A binder for this site on the ImmA/IrrE family metallo-endopeptidase from Acidithiobacillus had to cover leucine, isoleucine and tryptophan side chains while accommodating the acidic and basic residues beside them. Burying nonpolar surface is generally favorable, but stripping water from a charged group is costly unless a partner replaces it. All structures and binding effects described here, however plausible, were computed rather than measured.

Target sequence: MFMPDKARLWQIRNAAQELRLAAGVVGQTMLPLNTIADFLQFRITLFQPQENNKEISGAIDYPQRIIHINSLDNVGRQRFTISHEFGHMLVHSEYQDEPGWVYDFRLPDVNHKKSIREQEADLFAAELLMPIELLREQLDINAGNLQAVANAFQVSMEALRYRLDFLNLELWSIKTTILKKFKPGQRPNDGII

Starting sequence of the 82-residue minibinder: MSSLKEAARRAARYVKEKAPGKSRSEVSRLITEAVQKVLADNDDDDDDDDDEAIQTIAQEMAEELGVNPLSIKIDLIEVLSR

Co-folded model of the target and the binder:
């Protein structure tokens, strides 16, 4: 799992937060993706794959402003794919001038990693679907029941695991700050102990 | 129980006592300060133990507060990552 530098992480995170705000869905745990698509002036449609394109998870038709989603994927995967495509629109905006379709494939090479751009779109999707404040609320409510957390967001357990694994990686990236915020010889007077 | 675990549990009880009436962000700051204080008061010269100490504190505080340990880690991220 990659970790973007701090500035890029916050750029991606802020783009997801601003999209929720602009579309009027900031506090909604079950994110209404059609509301966001309407704000972006895109339609979401399903396609039934044939043998020659069953590896395609989604596609964006920028001239027609349509997001095509593989109908054979379950709802949680479809929601993640839609959010991943929103990621390309918001943080890879140079693709908006493409004269044709931009495809996303589900069949990775066994030994290849996703490109940086694909990994950034995945990160955007996780940030959009499971913003950190709402995620904390669900973890507080549902403690050790991660399936209940995933259900609240209408995401797969795989997507929730991705989100949580990234946050653990982010935690370790700030380890020095955790340890050094408290200067030697300086004690809080708040009575913690 | 180790002194680290005992300190983490005391810190969680303090947070639990002070949390009523506070906003969620104020609680996140209380939790973060509690974690940092427990780390500082239980200072260990071996940097390799810091990862385990943070994990132990998060686990013990979460158990006392009745939340997922990841919620404690999220509090640290939100307060310290700005």
């Amino acid at each position: 799992m990659f970790m973007p530098d701090k500035a890029r992480l916050w750029q991606i995170r802020n783009a997801a937060q601003e999209l929720r705000l602009a579309a009027g869905v900031v506090g909604q745990t079950m994110l209404p993706l059609n509301t966001i698509a309407d704000f972006l002036q895109f339609r979401i449609t399903l396609f039934q794959p044939q043998e020659n394109n069953k590896e395609i998870s989604g596609a964006i038709d920028y001239p027609q402003r349509i997001i095509h989603i593989n109908s054979l994927d379950n709802v949680g995967r479809q929601r993640f794919t839609i959010s991943h495509e929103f990621g390309h629109m918001l943080v890879h905006s140079e693709y908006q001038d493409e004269p044709g379709w931009v495809y996303d494939f589900r069949l990775p090479d066994v030994n290849h990693k996703k490109s940086i751009r694909e990994q950034e779109a995945d990160l955007f999707a996780a940030e959009l679907l499971m913003p950190i404040e709402l995620l904390r609320e669900q973890l507080d409510i549902n403690a050790g029941n991660l399936q209940a957390v995933a259900n609240a967001f209408q995401v797969s357990m795989e997507a929730l695991r991705y989100r949580l694994d990234f946050l653990n990686l982010e935690l370790w990236s700030i380890k020095t700050t955790i340890l050094k915020k408290f200067k030697p010889g300086q004690r809080p007077n708040d009575g913690i102990i | 129980m180790s002194s680290l675990k005992e300190a983490a549990r005391r810190a969680a009880r303090y947070v639990k006592e002070k949390a009523p009436g506070k906003s969620r962000s104020e609680v996140s700051r209380l939790i973060t300060e509690a974690v940092q204080k427990v780390l500082a008061d239980n200072d260990d010269d071996d940097d390799d133990d810091d990862d385990e100490a943070i994990q132990t504190i998060a686990q013990e505080m979460a158990e006392e507060l009745g939340v997922n340990p990841l919620s404690i880690k999220i509090d640290l991220i939100e307060v310290l990552s700005r």

The binder's helix 4 lay along target Ile132, Leu135, Arg136, Leu167 and Leu171. Helices 2 and 3 met the stretch from Trp172 to Phe182, and helix 1 reached the target's C-terminal tail. Each mutant was compared with the parent sequence, meaning the best design up to that point. Changes always refer to binder residues.

For binding to the target, Asn68→Ser together with Lys73→Leu was predicted to be beneficial. In the loop before helix 4, Ser68 kept the contact that asparagine had made with target Leu139 and added a backbone hydrogen bond to Asp140. In helix 4, Leu73 gave up the lysine's hydrogen bond to target Asn168 but remained against Leu171, plausibly a better neighbor for an uncharged side chain. Binder Ser71 also came into contact with target Arg136. Neither change could be credited alone, and both were carried forward.

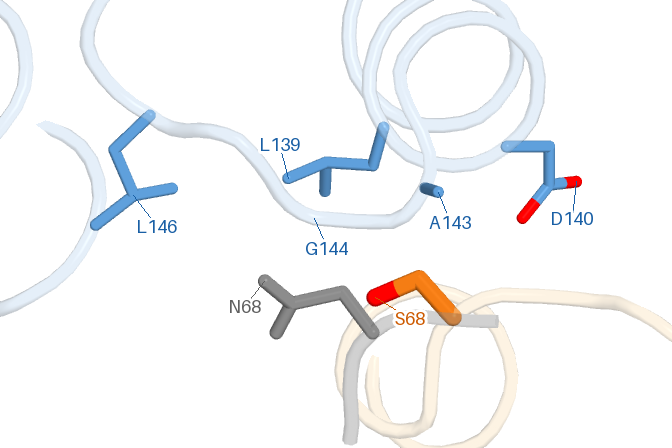
Asn68→Ser near target Leu139 and Asp140, with the old side chain gray, the new one orange and target residues blue. The close-ups each come from a single predicted structure, whose polar contacts are dashed; the text counts only contacts that most of the models share.

The binder bearing Ser81→Gly was predicted to engage the target less tightly than the parent sequence did. Just beyond helix 4, the serine had hydrogen-bonded to target Glu170 and, through its backbone, to Trp10. Glycine only grazed Lys6, Trp10 and Ile174. Loss of the hydroxyl and a more flexible backbone probably loosened this end of the binder, and serine was retained.

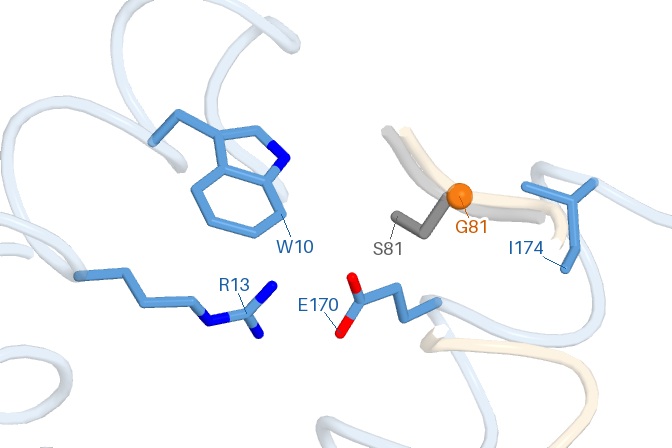
Ser81→Gly with target Trp10, Arg13, Glu170 and Ile174.

Following Val67→Leu, the modelled complex showed essentially unchanged binding. Both loop residues rested against target Asp140, whose carboxylate offers little to a larger hydrocarbon. A salt bridge from binder Arg24 to Asp140 appeared without evident benefit, and valine stayed.

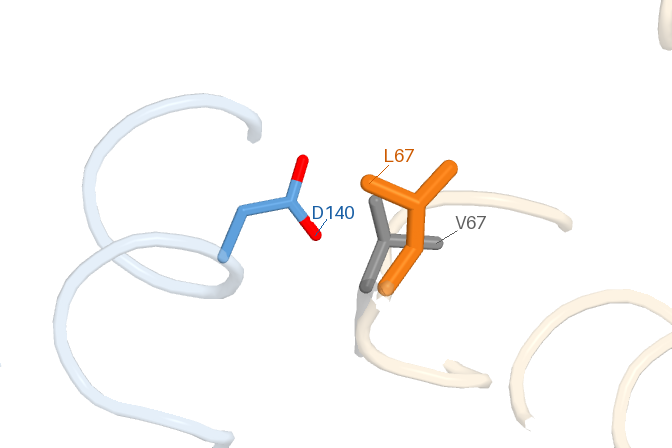
Val67→Leu beside target Asp140.

The combination of Gln36→Val and Gln55→Phe was predicted to be very harmful to binding. In helix 2, Gln36 had hydrogen-bonded to the backbone of target Thr177 and touched Lys181, whereas valine, which has no polar side-chain group, met Phe182. In helix 3, Phe55 made fuller contact with target Trp172 than glutamine had. Binder Tyr14, Ile54 and Leu80 lost their respective contacts with target Ile192, Ile178 and Thr177. The missing hydrogen bond was a plausible cause, but the phenylalanine could also have contributed. Both changes were discarded.

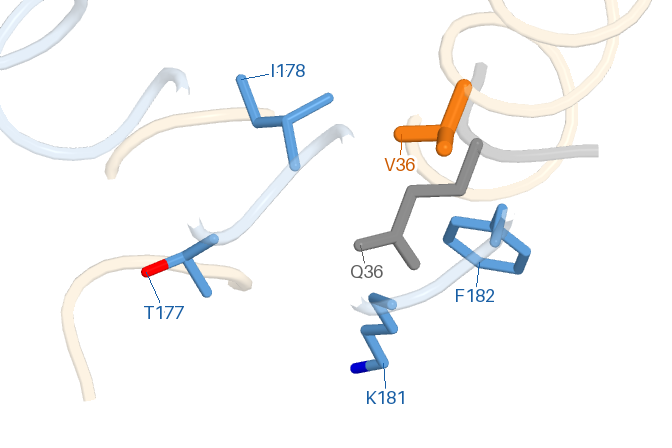
Gln36→Val with target Thr177, Ile178, Lys181 and Phe182.

With Gln55→Leu alone, the binder was expected to engage the target more tightly than the parent sequence did. Leucine settled against target Trp172, which glutamine had scarcely reached, and binder Ala11 gained a contact with target Ile193. An aliphatic side chain probably covered the indole ring more effectively than a polar amide. This mutant became the parent sequence.

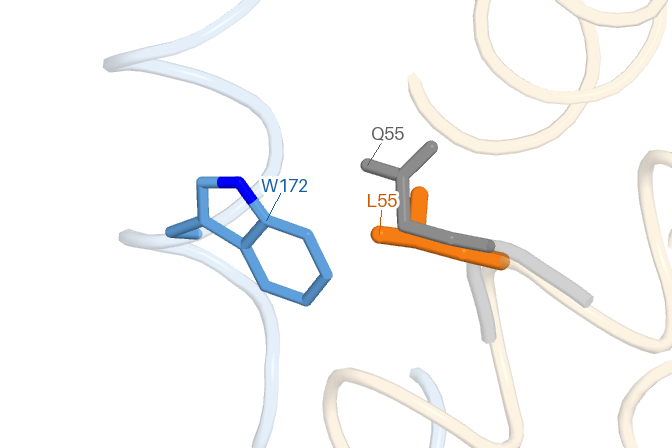
Gln55→Leu beside target Trp172.

After Gln36→Tyr and Ser71→Lys, the complex showed severely impaired predicted binding, and the binder could not be placed reliably. The changes removed the glutamine that bonded to the backbone of target Thr177 and the helix 4 serine that touched Arg136 and hydrogen-bonded to Asp140. Tyrosine may have been too bulky, or lysine repelled by Arg136. Neither was kept.

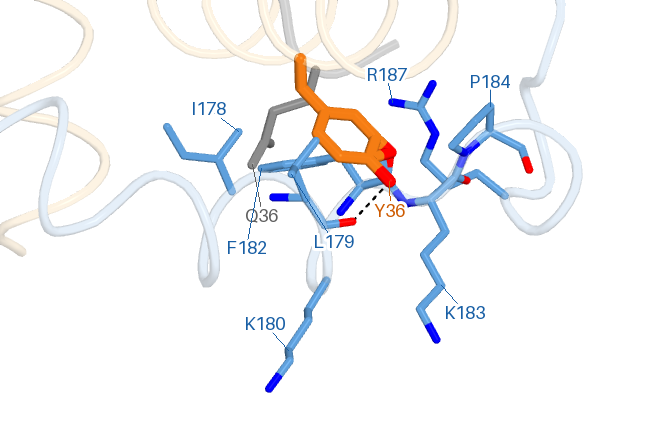
Gln36→Tyr near target Ile178, Leu179, Lys180 and Phe182.

For target binding, Leu76→Ala was computed to be highly detrimental, leaving no well-defined complex. This helix 4 leucine had spanned target Leu171 and Ile178. A methyl group presumably could not fill the space between them, which suggested that nonpolar bulk here supported the wider interface. Leucine was retained.

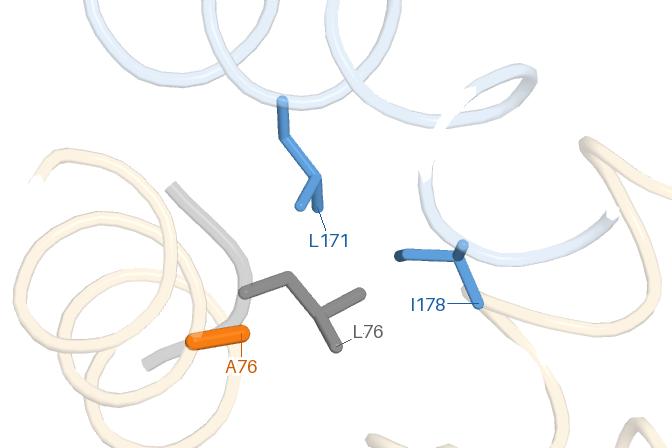
Leu76→Ala with target Leu171 and Ile178.

The Ser28→Ala mutant was predicted to engage the target about as tightly as the parent sequence did. The helix 2 serine had only brushed target Arg136, and alanine made no persistent contact. The hydroxyl appeared dispensable, but its removal offered no advantage and was not adopted.

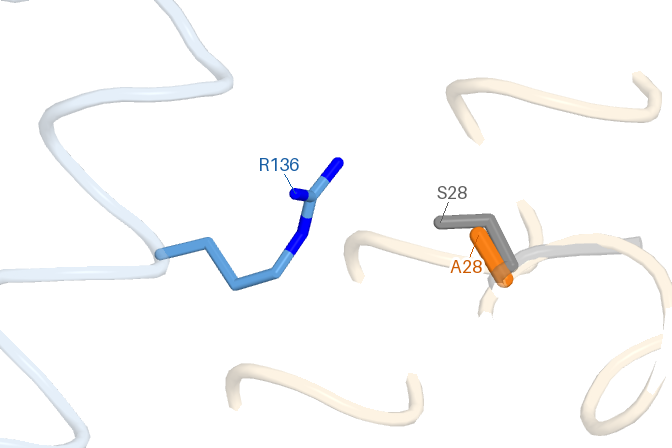
Ser28→Ala near target Arg136.

Following Gln36→Glu, modelled binding was greatly impaired, and the binder's position became uncertain. Glutamate is nearly the same shape as glutamine but replaces a neutral, hydrogen-donating amide with a charged acceptor. If Gln36 donated its hydrogen bond to the backbone carbonyl of target Thr177, glutamate could not have done the same, and neither could the valine tried earlier. This single change showed that position 36 was sensitive in its own right, and glutamine stayed.

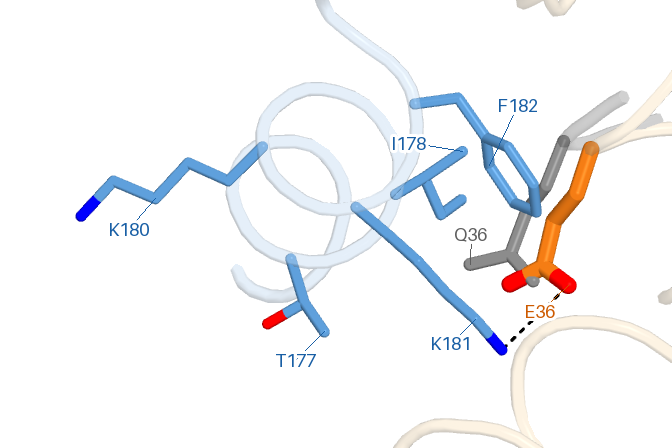
Gln36→Glu with target Thr177, Ile178, Lys181 and Phe182.

For binding to the target, Ser28→Arg was predicted to be strongly harmful, and no dependable binding mode emerged. It introduced a long cation where serine had just reached target Arg136, already close to binder Arg24. Because alanine had been tolerated, crowding or charge repulsion was a likelier explanation than loss of the hydroxyl. The change was dropped.

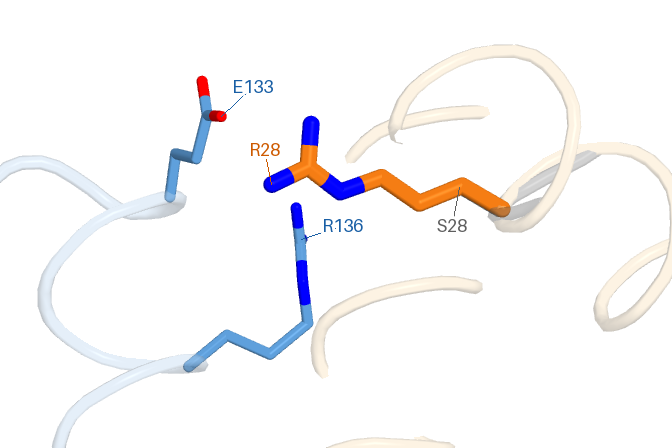
Ser28→Arg, laid onto the earlier design's pose, with target Glu133 and Arg136.

The binder carrying Tyr14→Lys and Glu17→Lys, both in helix 1, was expected to hold the target about as tightly as the parent sequence did. Tyr14 had lain against target Ile192 and Ile193, while Glu17 had no lasting partner. Neither lysine found one, and binder Ala11 and Lys37 also lost Ile193. These contacts with the tail therefore seemed to contribute little. The parent sequence was kept.

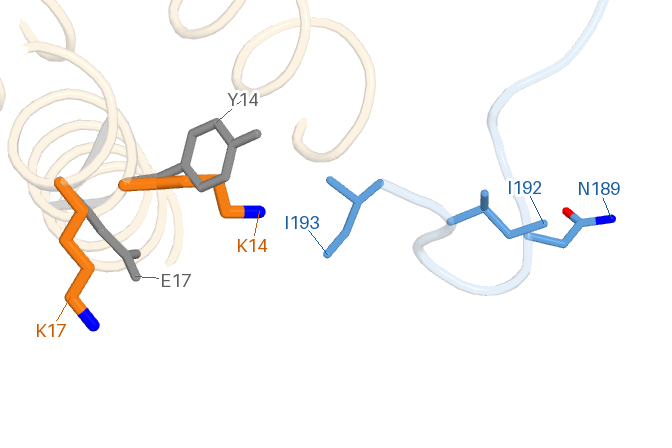
Tyr14→Lys and Glu17→Lys with target Asn189, Ile192 and Ile193.

With Arg24→Glu and Ser68→Tyr, the complex showed much poorer predicted binding and no trustworthy arrangement. In helix 2, Arg24 had touched target Arg136 despite their like charges, so an acid might have seemed a better match. However, it would also have been near Asp140, and tyrosine may have crowded the loop where Ser68 met Leu139 and Asp140. The effects could not be separated, and both changes were rejected.

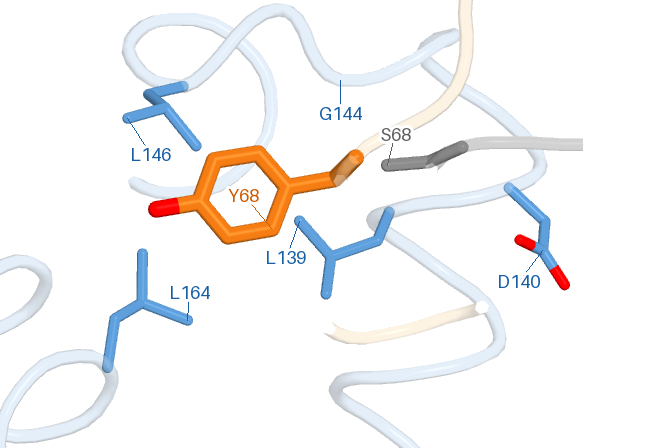
Ser68→Tyr with target Leu139, Asp140, Gly144, Leu146 and Leu164.

Pairing Ser71→Pro with Glu78→His was computed to be very damaging to binding, with the binder's placement unresolved. Proline removed the hydroxyl available to target Asp140 and could have distorted helix 4. Farther along that helix, Glu78 had touched target Ile132 and formed a salt bridge with Arg136, which a mostly neutral histidine could not reproduce. Either change might have sufficed, and neither was retained.

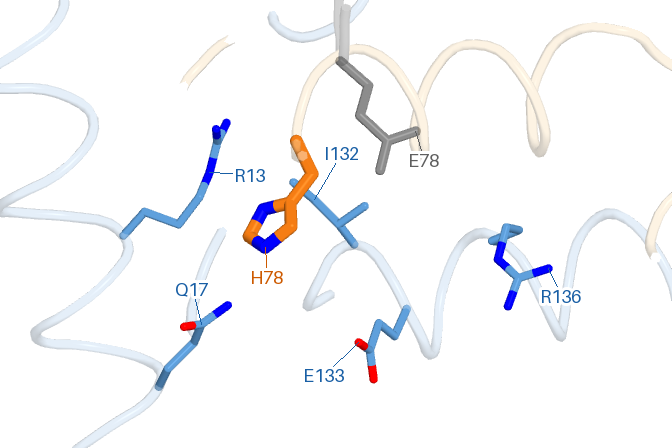
Glu78→His with target Arg13, Gln17, Ile132, Glu133 and Arg136.

The mutant with Ala11→Gly and Glu17→Asp was predicted to bind about as tightly as the parent sequence. Glycine lost the alanine's contact with target Ile193, and position 17 remained without a stable partner. This again suggested a peripheral role for helix 1, and the changes were not carried forward.

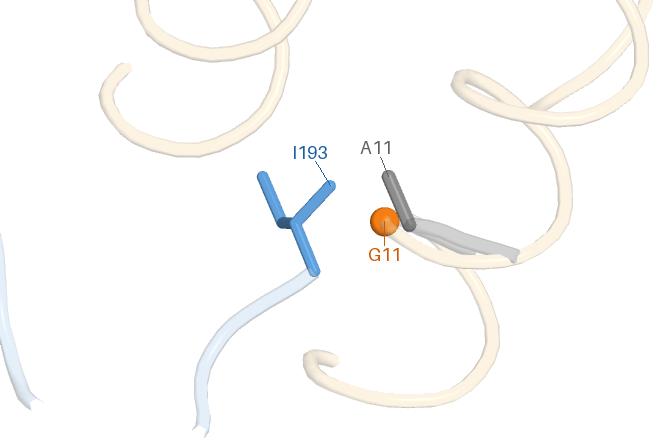
Ala11→Gly near target Ile193.

Following Arg24→Gln and Ser71→His, computed binding was sharply reduced, and the complex was poorly determined. Both original residues had contacted target Arg136, and Ser71 had also bonded to Asp140. An imidazole may not have fitted the space occupied by serine. Every replacement of Ser71 had fared badly, but always alongside another change, so its importance remained an inference. The parent sequence stood.

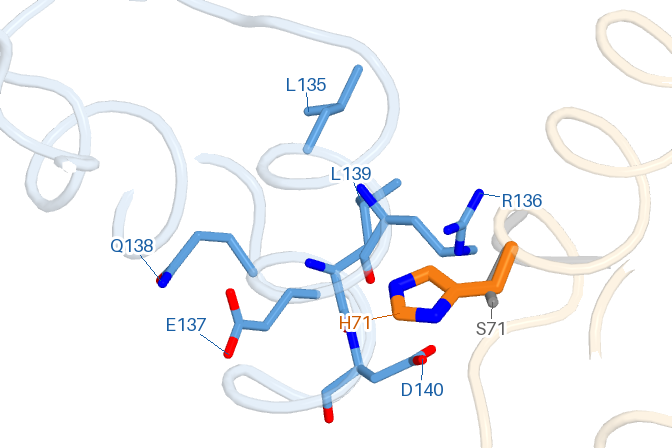
Ser71→His, laid onto the earlier design's pose, near target Arg136, Leu139 and Asp140.

Val67→Leu, now made in the parent sequence containing Leu55, was predicted to be inconsequential for binding. Leucine again lay against target Asp140, and the salt bridge between that aspartate and binder Arg24 reappeared, while binder Ala11 lost its contact with target Ile193. Extra nonpolar bulk apparently gained nothing beside the carboxylate, so valine remained.

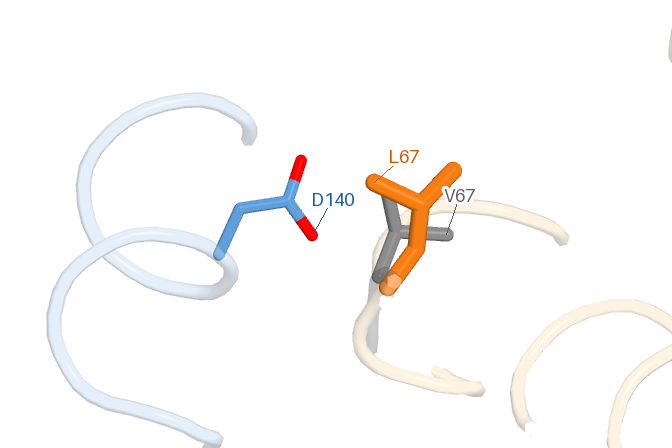
Val67→Leu next to target Asp140.

The binder bearing Glu17→Phe and Glu78→Asp was expected to engage the target about as tightly as the parent sequence did. Phe17, like the glutamate before it, made no sustained contact. Asp78 preserved the contact with target Ile132 and the salt bridge to Arg136, and no longer sat close to Glu133, although this relief brought no net gain. The charge at position 78 seemed to matter more than its reach. Neither change was adopted.

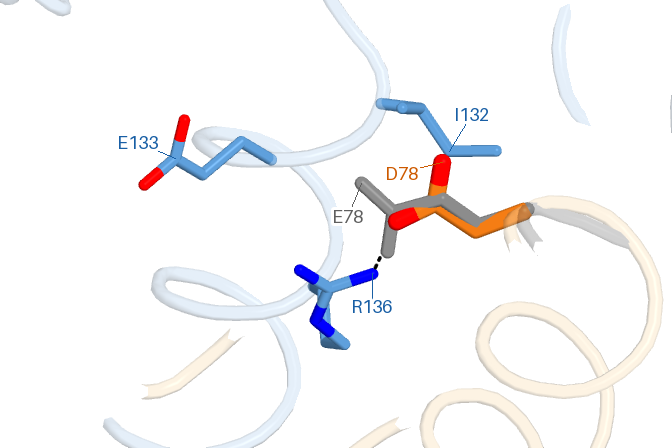
Glu78→Asp with target Ile132, Glu133 and Arg136.

The best design overall carried Gln55→Leu, Asn68→Ser and Lys73→Leu. It was predicted to bind far better than the starting design, with a confidently modelled interface.

Final sequence: MSSLKEAARRAARYVKEKAPGKSRSEVSRLITEAVQKVLADNDDDDDDDDDEAILTIAQEMAEELGVSPLSILIDLIEVLSR

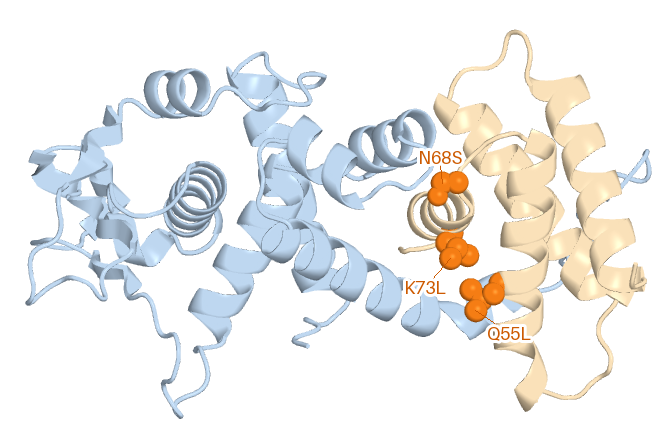
The final complex, with the target pale blue, the binder pale orange and side chains that differ from the start as orange spheres.

The predictions favored a binder that covered the target's nonpolar surface with aliphatic side chains, notably Leu76 against target Leu171 and Ile178, and Leu55 against Trp172. Binder Leu73, Ile74, Ile77 and Leu80 extended this surface along helix 4, although none was tested alone. Around it, the favored polar residues were Gln36 for the backbone of target Thr177 and Ser81 for Glu170 and Trp10. Less direct evidence supported small serines at binder positions 68 and 71 near target Asp140, and either acid at 78 facing Arg136.

The predictions argued against shrinking binder Leu76, replacing Gln36 with an acid, putting glycine at 81 or adding a large cation at 28. Replacements of binder Arg24 or Ser71, and a bulky residue at 68, warranted caution because they appeared only in double mutants that fared very poorly. Binder positions 11, 14, 17 and 67 tolerated the changes tried but offered no predicted gain.